Side-chain preferences of a minibinder against a HAD-IA family hydrolase

A tyrosine is the only aromatic residue in the site considered here, a patch of helices and loops on a HAD-IA family hydrolase from Eubacteriaceae. It shares that surface with a methionine, two isoleucines and several polar and charged side chains. The binder is a 68-residue miniprotein that meets the site with its second and third helices. Every structure and outcome described is computed, and none rests on a binding measurement.

Target sequence: MSEIKGVVFDMDGVIIDSEPTHFECNIRTLMDFNVISTYSDFEKYVGVADHVMWASIISENNLDTTVEKIIEKQDQHREILFKKESIKAVDGTINLIKLLSEKKYKIGLASSSPRNFINMILKELEISKYFDAVVSGNEVVRSKPEPDIYIKAASQIGVEPRLCVAIEDAKNGVHAAKSAGMFTIGFKNVNSGNQDLSSAHKIIYHMNEVMEILFP

Starting binder sequence: SNYTEKEARRRMQKVLDEFRDDPEIDTSLDVNSVKVEELRNFLKFFIKLDKEEIREVLKKFVKIAMKR

Here is the predicted structure of the unmutated complex.
Amino acid sequence: MSEIKGVVFDMDGVIIDSEPTHFECNIRTLMDFNVISTYSDFEKYVGVADHVMWASIISENNLDTTVEKIIEKQDQHREILFKKESIKAVDGTINLIKLLSEKKYKIGLASSSPRNFINMILKELEISKYFDAVVSGNEVVRSKPEPDIYIKAASQIGVEPRLCVAIEDAKNGVHAAKSAGMFTIGFKNVNSGNQDLSSAHKIIYHMNEVMEILFP
Amino acid sequence: SNYTEKEARRRMQKVLDEFRDDPEIDTSLDVNSVKVEELRNFLKFFIKLDKEEIREVLKKFVKIAMKR
């Protein structure tokens, strides 16, 4: 990894340990549409943009609603749940971001979440200043597992994808980053469901392992 | 974490019993008629809420479970 110049982070499950809260949000949302659901119903959608997920769920359950109406309810639950709960950072990620900034890496964020949610998280954690670029899933044409979001993040931080490392916790995100041409680290987060990270170039279990990969 | 099926059903029954006097919640729901994973998720996400929040979620949950 002697020529790496950029690091691109996923947000959910990598910066914040938020997938359980997103699962809860989605379970509450489906109850508004008269469906009881479970964790396992949402595991395959980790890292996927909301409009793609809800279109699929509407079709699969023959729901009499629209993606826009479901997202409206989802946004209401998200606002309540994330305001009431302390935002919990993934252990070691903030320290890693600070160290990468000190070492002059370009730092990007590639998150399937809406921009306003991303901005709220970065503000709450006081880490906005470390990111040279932030890309929301709503700002690209194709959702993860397509590479669009990672290609855009690399472009905005001014680093060729082949000189970037991506850090992901989800199957869809690993596929997106690899398809963009990045060296991809799969972070095994027990709270992200049973994610198949086997396509990643490296699998880690704690963020302190990243610097060992960058500086062997 | 994962409750055993027996423990999940027992804990869910205790939740229903707490709201026995609430006229908007049909506490006659048979906890054995509900999928254990659905009970586990209810307990994981909702049991630690305040009582009024639990009430609102429970009301929806029971209505859906008894209708289907």

In the starting model, binder helix 2 lies against target E24, I27, R28, M31, I36 and T38 to S40. Helix 3 also touches target M31, N34 and I36, and forms salt bridges with target D32 and K84. All mutations are in the binder, and each variant is made from, and compared with, the best design so far.

(1) F42Q is predicted to diminish binding greatly. Binder F42, on helix 2, has no stable contact with the target at this stage, yet the glutamine variant cannot be placed reliably. Contacts do not explain this, though a largely nonpolar side chain may be needed here to support the binder's own packing. The starting design is retained.

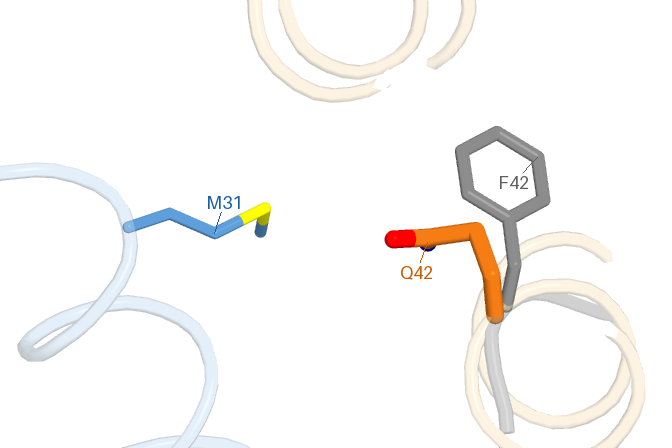
F42Q near target M31, with the variant laid onto the earlier design's pose, the old side chain in gray, the new one in orange and the target in blue. The close-ups each come from a single predicted structure, whose polar contacts are dashed; the text goes by what most predictions agree on, which may be fewer bonds.

(2) With V57L, the modelled interface improves. The valine on helix 3 only grazes target R28 and M31, whereas leucine rests against both, although binder F46 loses its contact with that methionine. Leucine's extra reach probably closes a gap against the target helix. The mutation is carried forward.

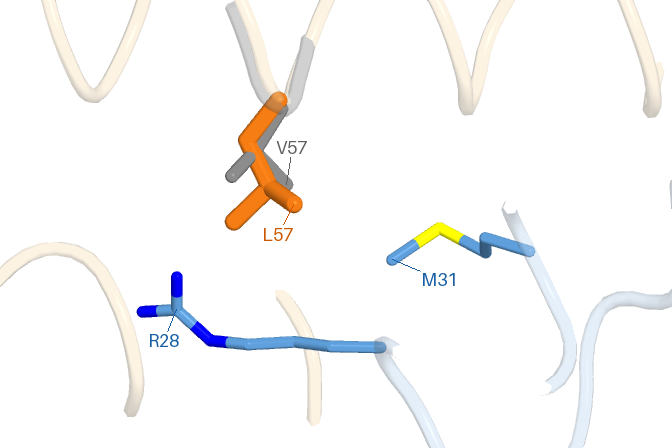
V57L beside target R28 and M31.

(3) F45I and I47E together are predicted to boost binding greatly. Binder F45 touches target E24, I27 and Y39, while the smaller isoleucine keeps only the glutamate. Binder F42 now meets target I27, and binder L57 loses target R28. Position 47 has no lasting target contact in either form. Less bulk at 45 may let helix 2 settle differently, but neither mutation is tested alone, so the credit cannot be divided. Both enter the best design so far.

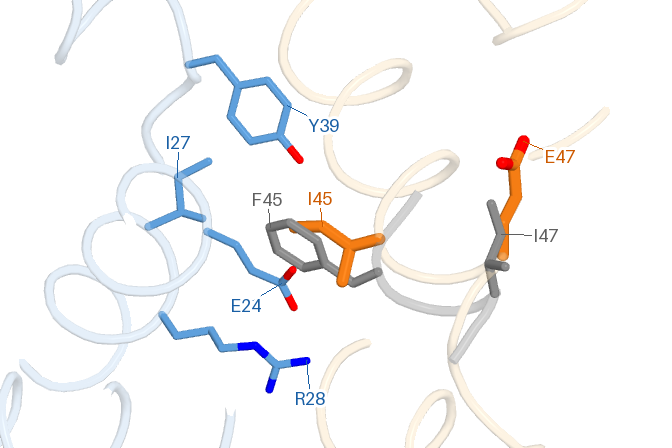
F45I and I47E with target E24, I27, R28 and Y39.

(4) The combination of E37I and A65G is computed to be highly unfavorable. Binder E37 lies against target T38 and hydrogen-bonds to the side chain and backbone of target S40, while binder A65 just brushes target I36. The variant has no dependable bound arrangement and is dropped. An isoleucine side chain cannot form hydrogen bonds, and glycine tends to destabilize helices, so either change could be responsible.

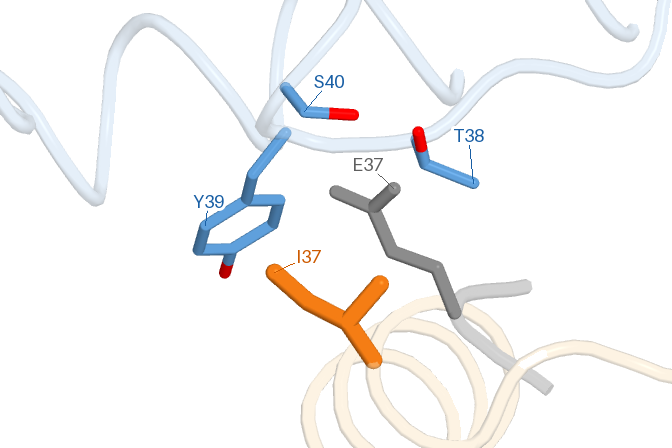
E37I with target T38, Y39 and S40.

(5) A variant carrying I45M and I64L is predicted to bind worse. Methionine keeps the contact with target E24 and adds target I27, while leucine at 64 preserves those with target M31, N34 and I36. Binder L57 regains target R28, but binder F42 loses target I27. The longer side chain at 45 may displace that ring, although a cost at 64 cannot be excluded. Both isoleucines stay.

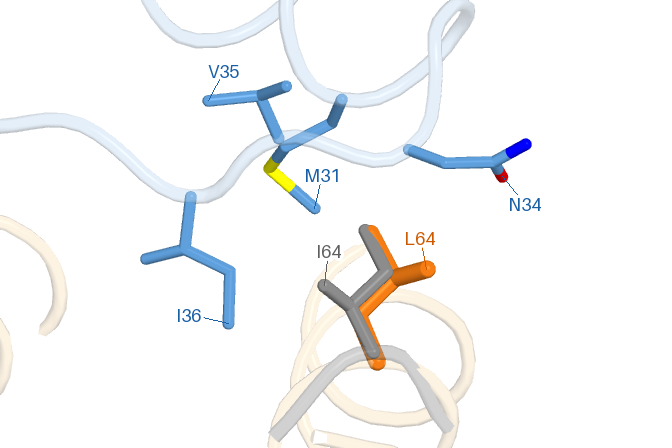
I64L beside target M31, N34, V35 and I36.

(6) For K48I with F61Y, the predicted effect is strongly negative. Binder K48 forms salt bridges with target E24 and E85, whereas isoleucine merely touches the latter. Either ring at 61 meets target I36, and binder F42 again loses target I27. Removing a positive charge between two carboxylates is a plausible cause, but the tyrosine's share is unknown. Neither mutation is kept.

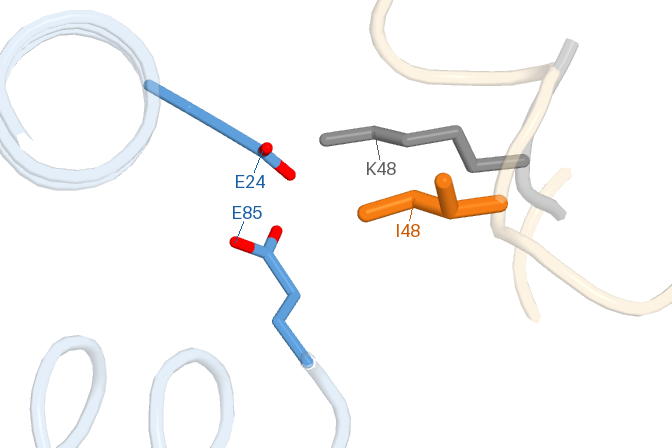
K48I with target E24 and E85.

(7) On introducing E38Q, the modelled interface deteriorates sharply. Glutamate and glutamine are nearly the same size, and from this helix 2 position both lie against target I36 and T38. The mutation removes a negative charge, but the unchanged contacts offer no explanation for so large an effect. Binder E38 remains.

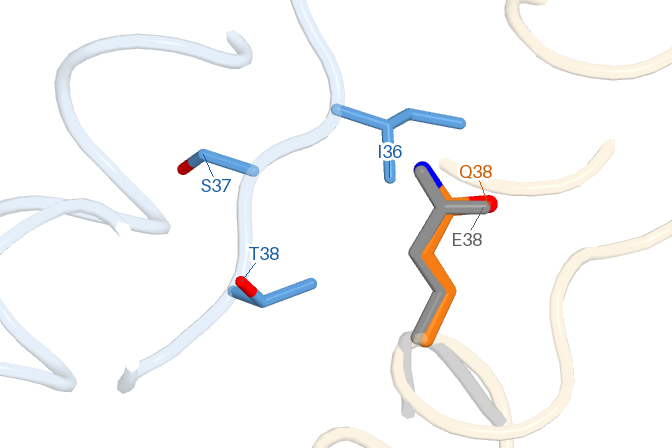
E38Q alongside target I36, S37 and T38.

(8) The E53F variant is predicted to bind far worse. Binder E53, on helix 3, forms a salt bridge with target K84, and with phenylalanine there the model finds no convincing placement for the binder. A bulky nonpolar ring probably suits this charged spot poorly and deprives the lysine of its partner. The glutamate is retained.

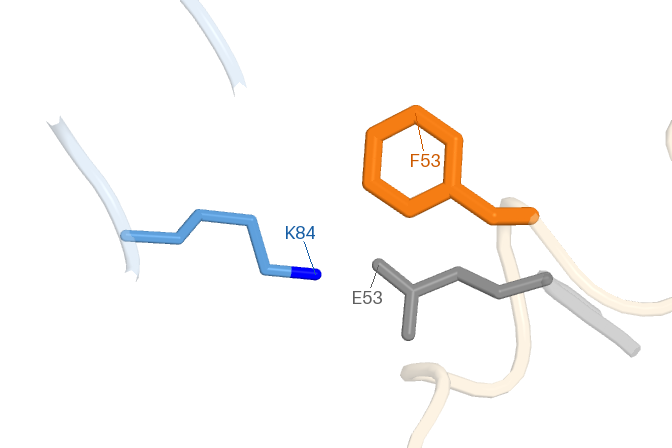
E53F near target K84.

(9) N41T is computed to be favorable. Like asparagine, threonine sits against target T38 and Y39 and hydrogen-bonds to the tyrosine's backbone. Elsewhere on helix 2, binder K44 gains contact with target Y39, while binder E37 gives up its hydrogen bonds to target S40. The compact threonine may allow a closer fit while preserving the backbone bond. This variant becomes the best design so far.

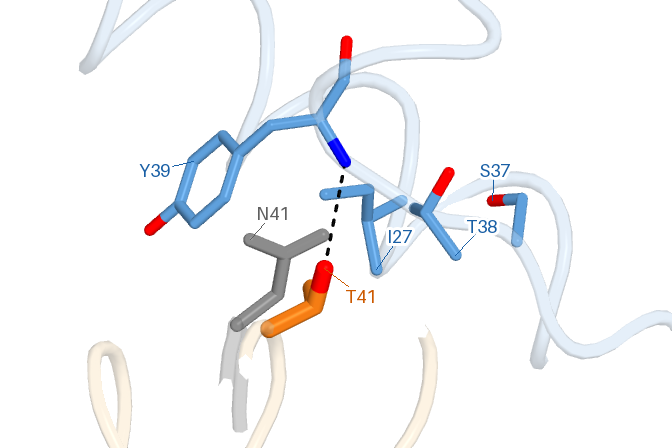
N41T with target I27, S37, T38 and Y39.

(10) E38L leaves predicted binding about the same. Leucine keeps the contacts with target I36 and T38 and adds target S37. The additional nonpolar surface brings no evident advantage, and a negative charge appears dispensable here, so charge loss alone is a poor account of E38Q. The leucine is not adopted.

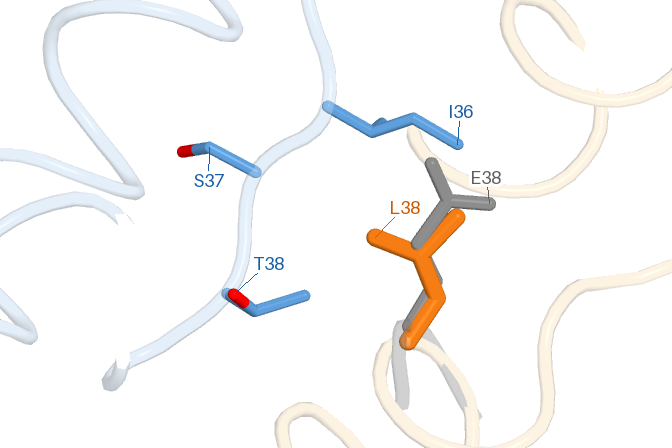
E38L alongside target I36, S37 and T38.

(11) The predicted effect of F61L is neutral. Both side chains reach from helix 3 to target I36, which suggests that this loop isoleucine is served as well by an aliphatic neighbor as by an aromatic one. Binder F61 stays.

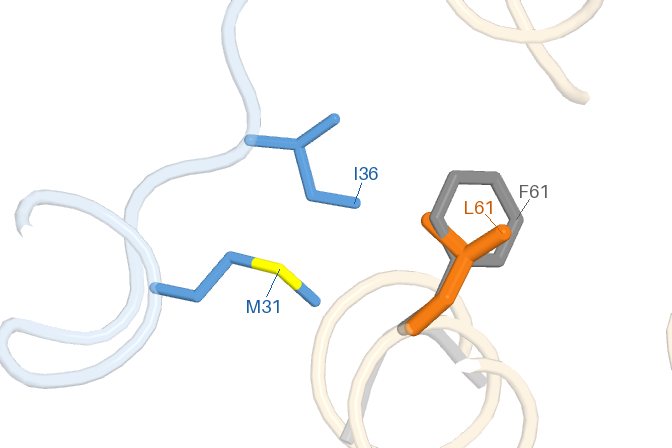
F61L near target M31 and I36.

(12) With F42M and K48R together, the modelled interface is about as good as before. Methionine keeps target M31 but loses target I27, which binder T41 now touches. Arginine retains the salt bridge to target E24 but not that to target E85. Each mutation preserves the character of its position, nonpolar or basic, which may explain the tolerance, although opposing effects could also cancel. Neither is carried forward.

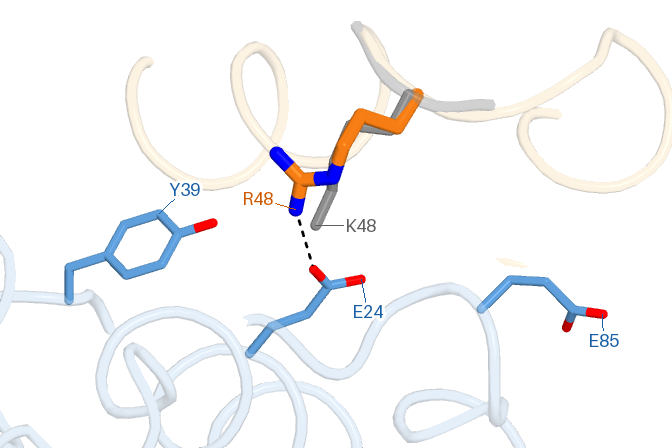
K48R with target E24, Y39 and E85.

(13) E37D is computed to make little difference. In the best design so far, binder E37 rests on target T38 and no longer hydrogen-bonds to target S40. The shorter aspartate supplies the same contact and charge, so the extra length seems unnecessary. The design is left as it was.

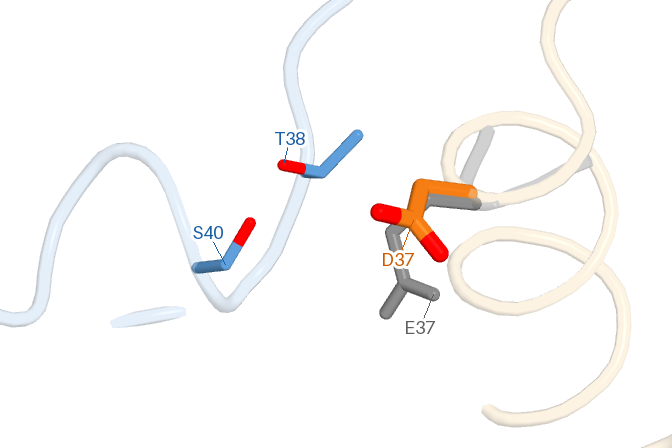
E37D beside target T38 and S40.

(14) T41L is predicted to diminish binding. Leucine touches target I27 as well as target T38 and Y39, but the hydrogen bond to the tyrosine's backbone disappears. Binder F42 also loses target I27, and binder K44 loses target Y39. Since asparagine and threonine both make that bond, its loss is a likely cost, perhaps compounded by crowding. Threonine is kept.

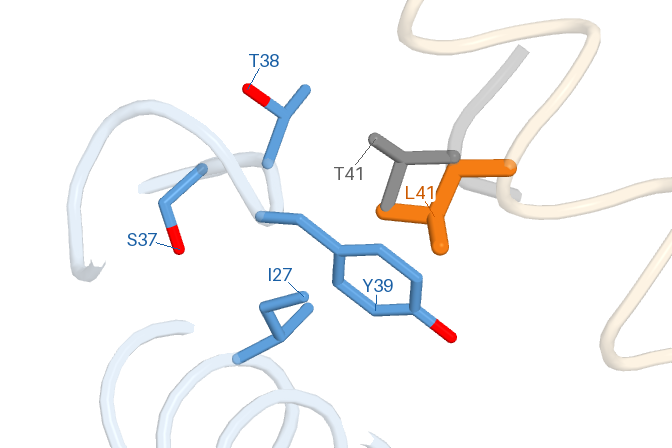
T41L with target I27, S37, T38 and Y39.

(15) The L49E variant is predicted to bind about equally well. Binder L49, in a loop, scarcely reaches target R28 and K84. Glutamate forms salt bridges with both, but also approaches the like charge of target E24. Binder E53 loses its bridge to target K84 and binder L57 loses target M31, while binder T41 and K60 gain target I27 and M31, respectively. Gains and losses appear to balance, and the mutation is set aside.

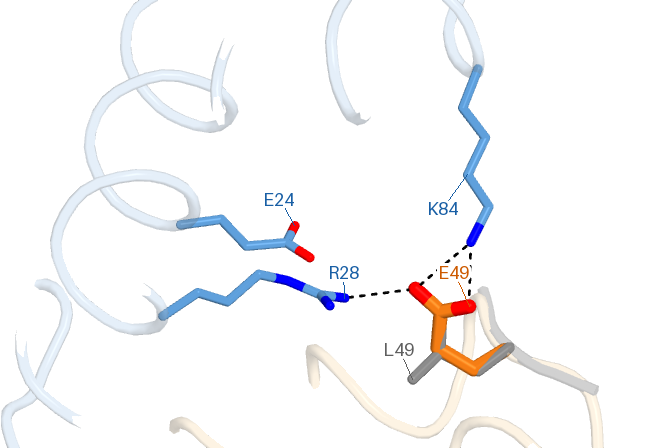
L49E among target E24, R28 and K84.

(16) E38K has no appreciable predicted effect. Despite its opposite charge, lysine lies against target I36 and T38 as glutamate does, and binder F42 gains contact with target I36. The position may act mainly through the hydrocarbon part of its side chain, though this leaves E38Q, tested before N41T was present, unexplained. Glutamate remains in place.

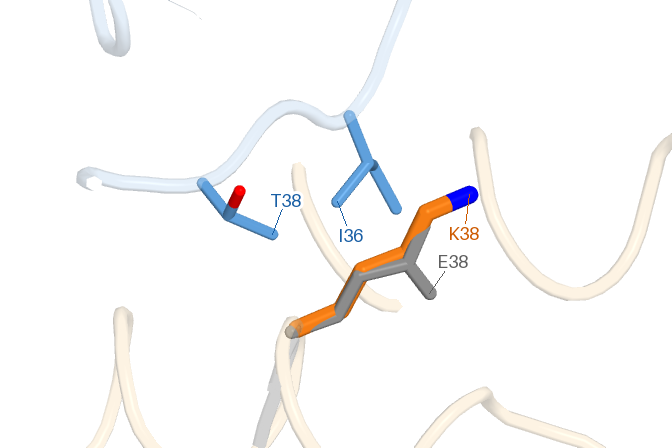
E38K beside target I36 and T38.

(17) K60R is computed to be neutral. The lysine on helix 3 forms a salt bridge with target D32. Arginine instead leans on target M31 and hydrogen-bonds to its backbone and to target N34. These interactions seem to compensate for the lost ion pair without surpassing it, and lysine is retained.

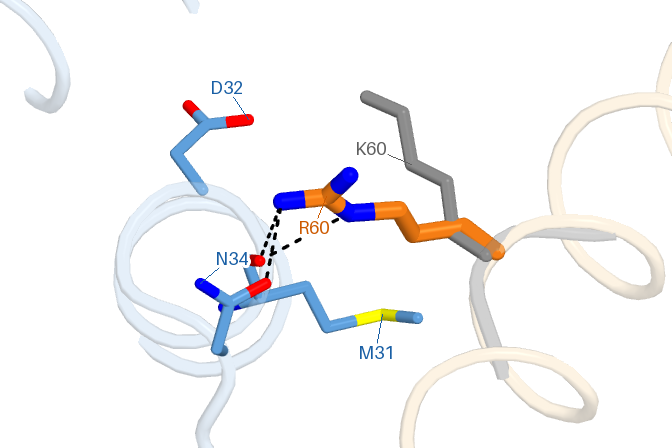
K60R with target M31, D32 and N34.

(18) After F42Y, the modelled interface neither improves nor deteriorates noticeably. Tyrosine covers target I27 and M31 as phenylalanine does, and binder K60 gains contact with the methionine. The ring probably does the work in both cases, with the hydroxyl simply accommodated. The mutation is not kept.

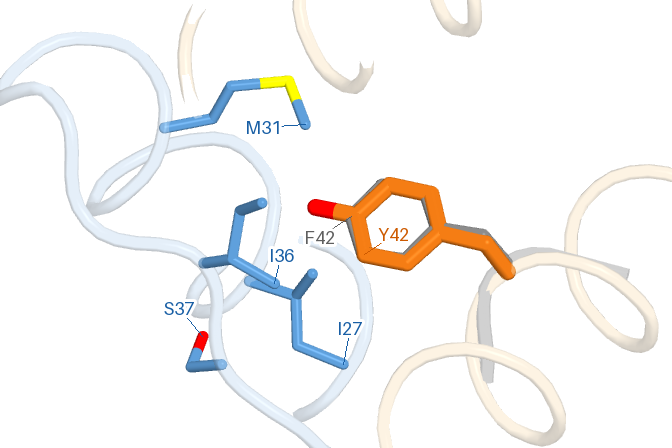
F42Y with target I27, M31, I36 and S37.

The best design overall is variant 9, which carries N41T, F45I, I47E and V57L. It is predicted to bind far better than the starting design, and its interface is modelled with confidence.

Final binder sequence: SNYTEKEARRRMQKVLDEFRDDPEIDTSLDVNSVKVEELRTFLKIFEKLDKEEIRELLKKFVKIAMKR

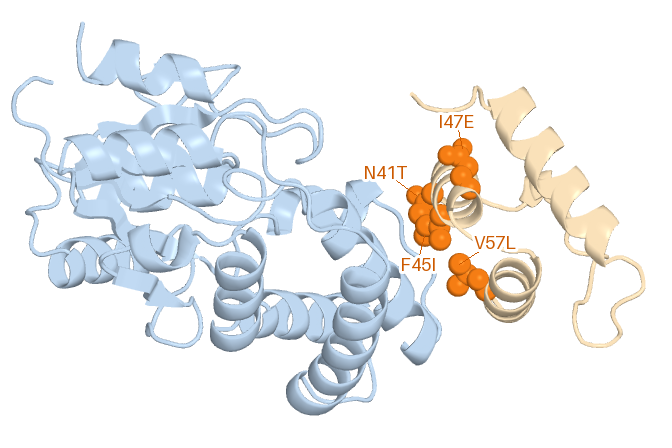
The whole final complex, with the target in pale blue, the binder in pale orange and the side chains that differ from the start as orange spheres.

The predictions favor a binder that covers target I27, M31 and I36 with nonpolar side chains, supplied by binder positions 42, 57, 61 and 64. Leucine is preferred to valine at 57, phenylalanine or tyrosine serves at 42, and phenylalanine or leucine at 61. Isoleucine at 45 is favored in company with glutamate at 47, and isoleucines at 45 and 64 fare better than the methionine and leucine pair. At binder position 41, the preference is for a small polar residue that hydrogen-bonds to the backbone of target Y39, with threonine the best of those tried.

Around this center, the models favor complementary charges: a basic residue at binder 48 facing target E24 and E85, and an acidic partner for target K84, provided by binder E53. Binder position 60 accepts lysine or arginine, 37 accepts either acid, and 38 accepts glutamate, leucine or lysine. The predictions argue against glutamine at 38 or 42, leucine at 41 and phenylalanine at 53, and against the combinations of E37I with A65G and K48I with F61Y.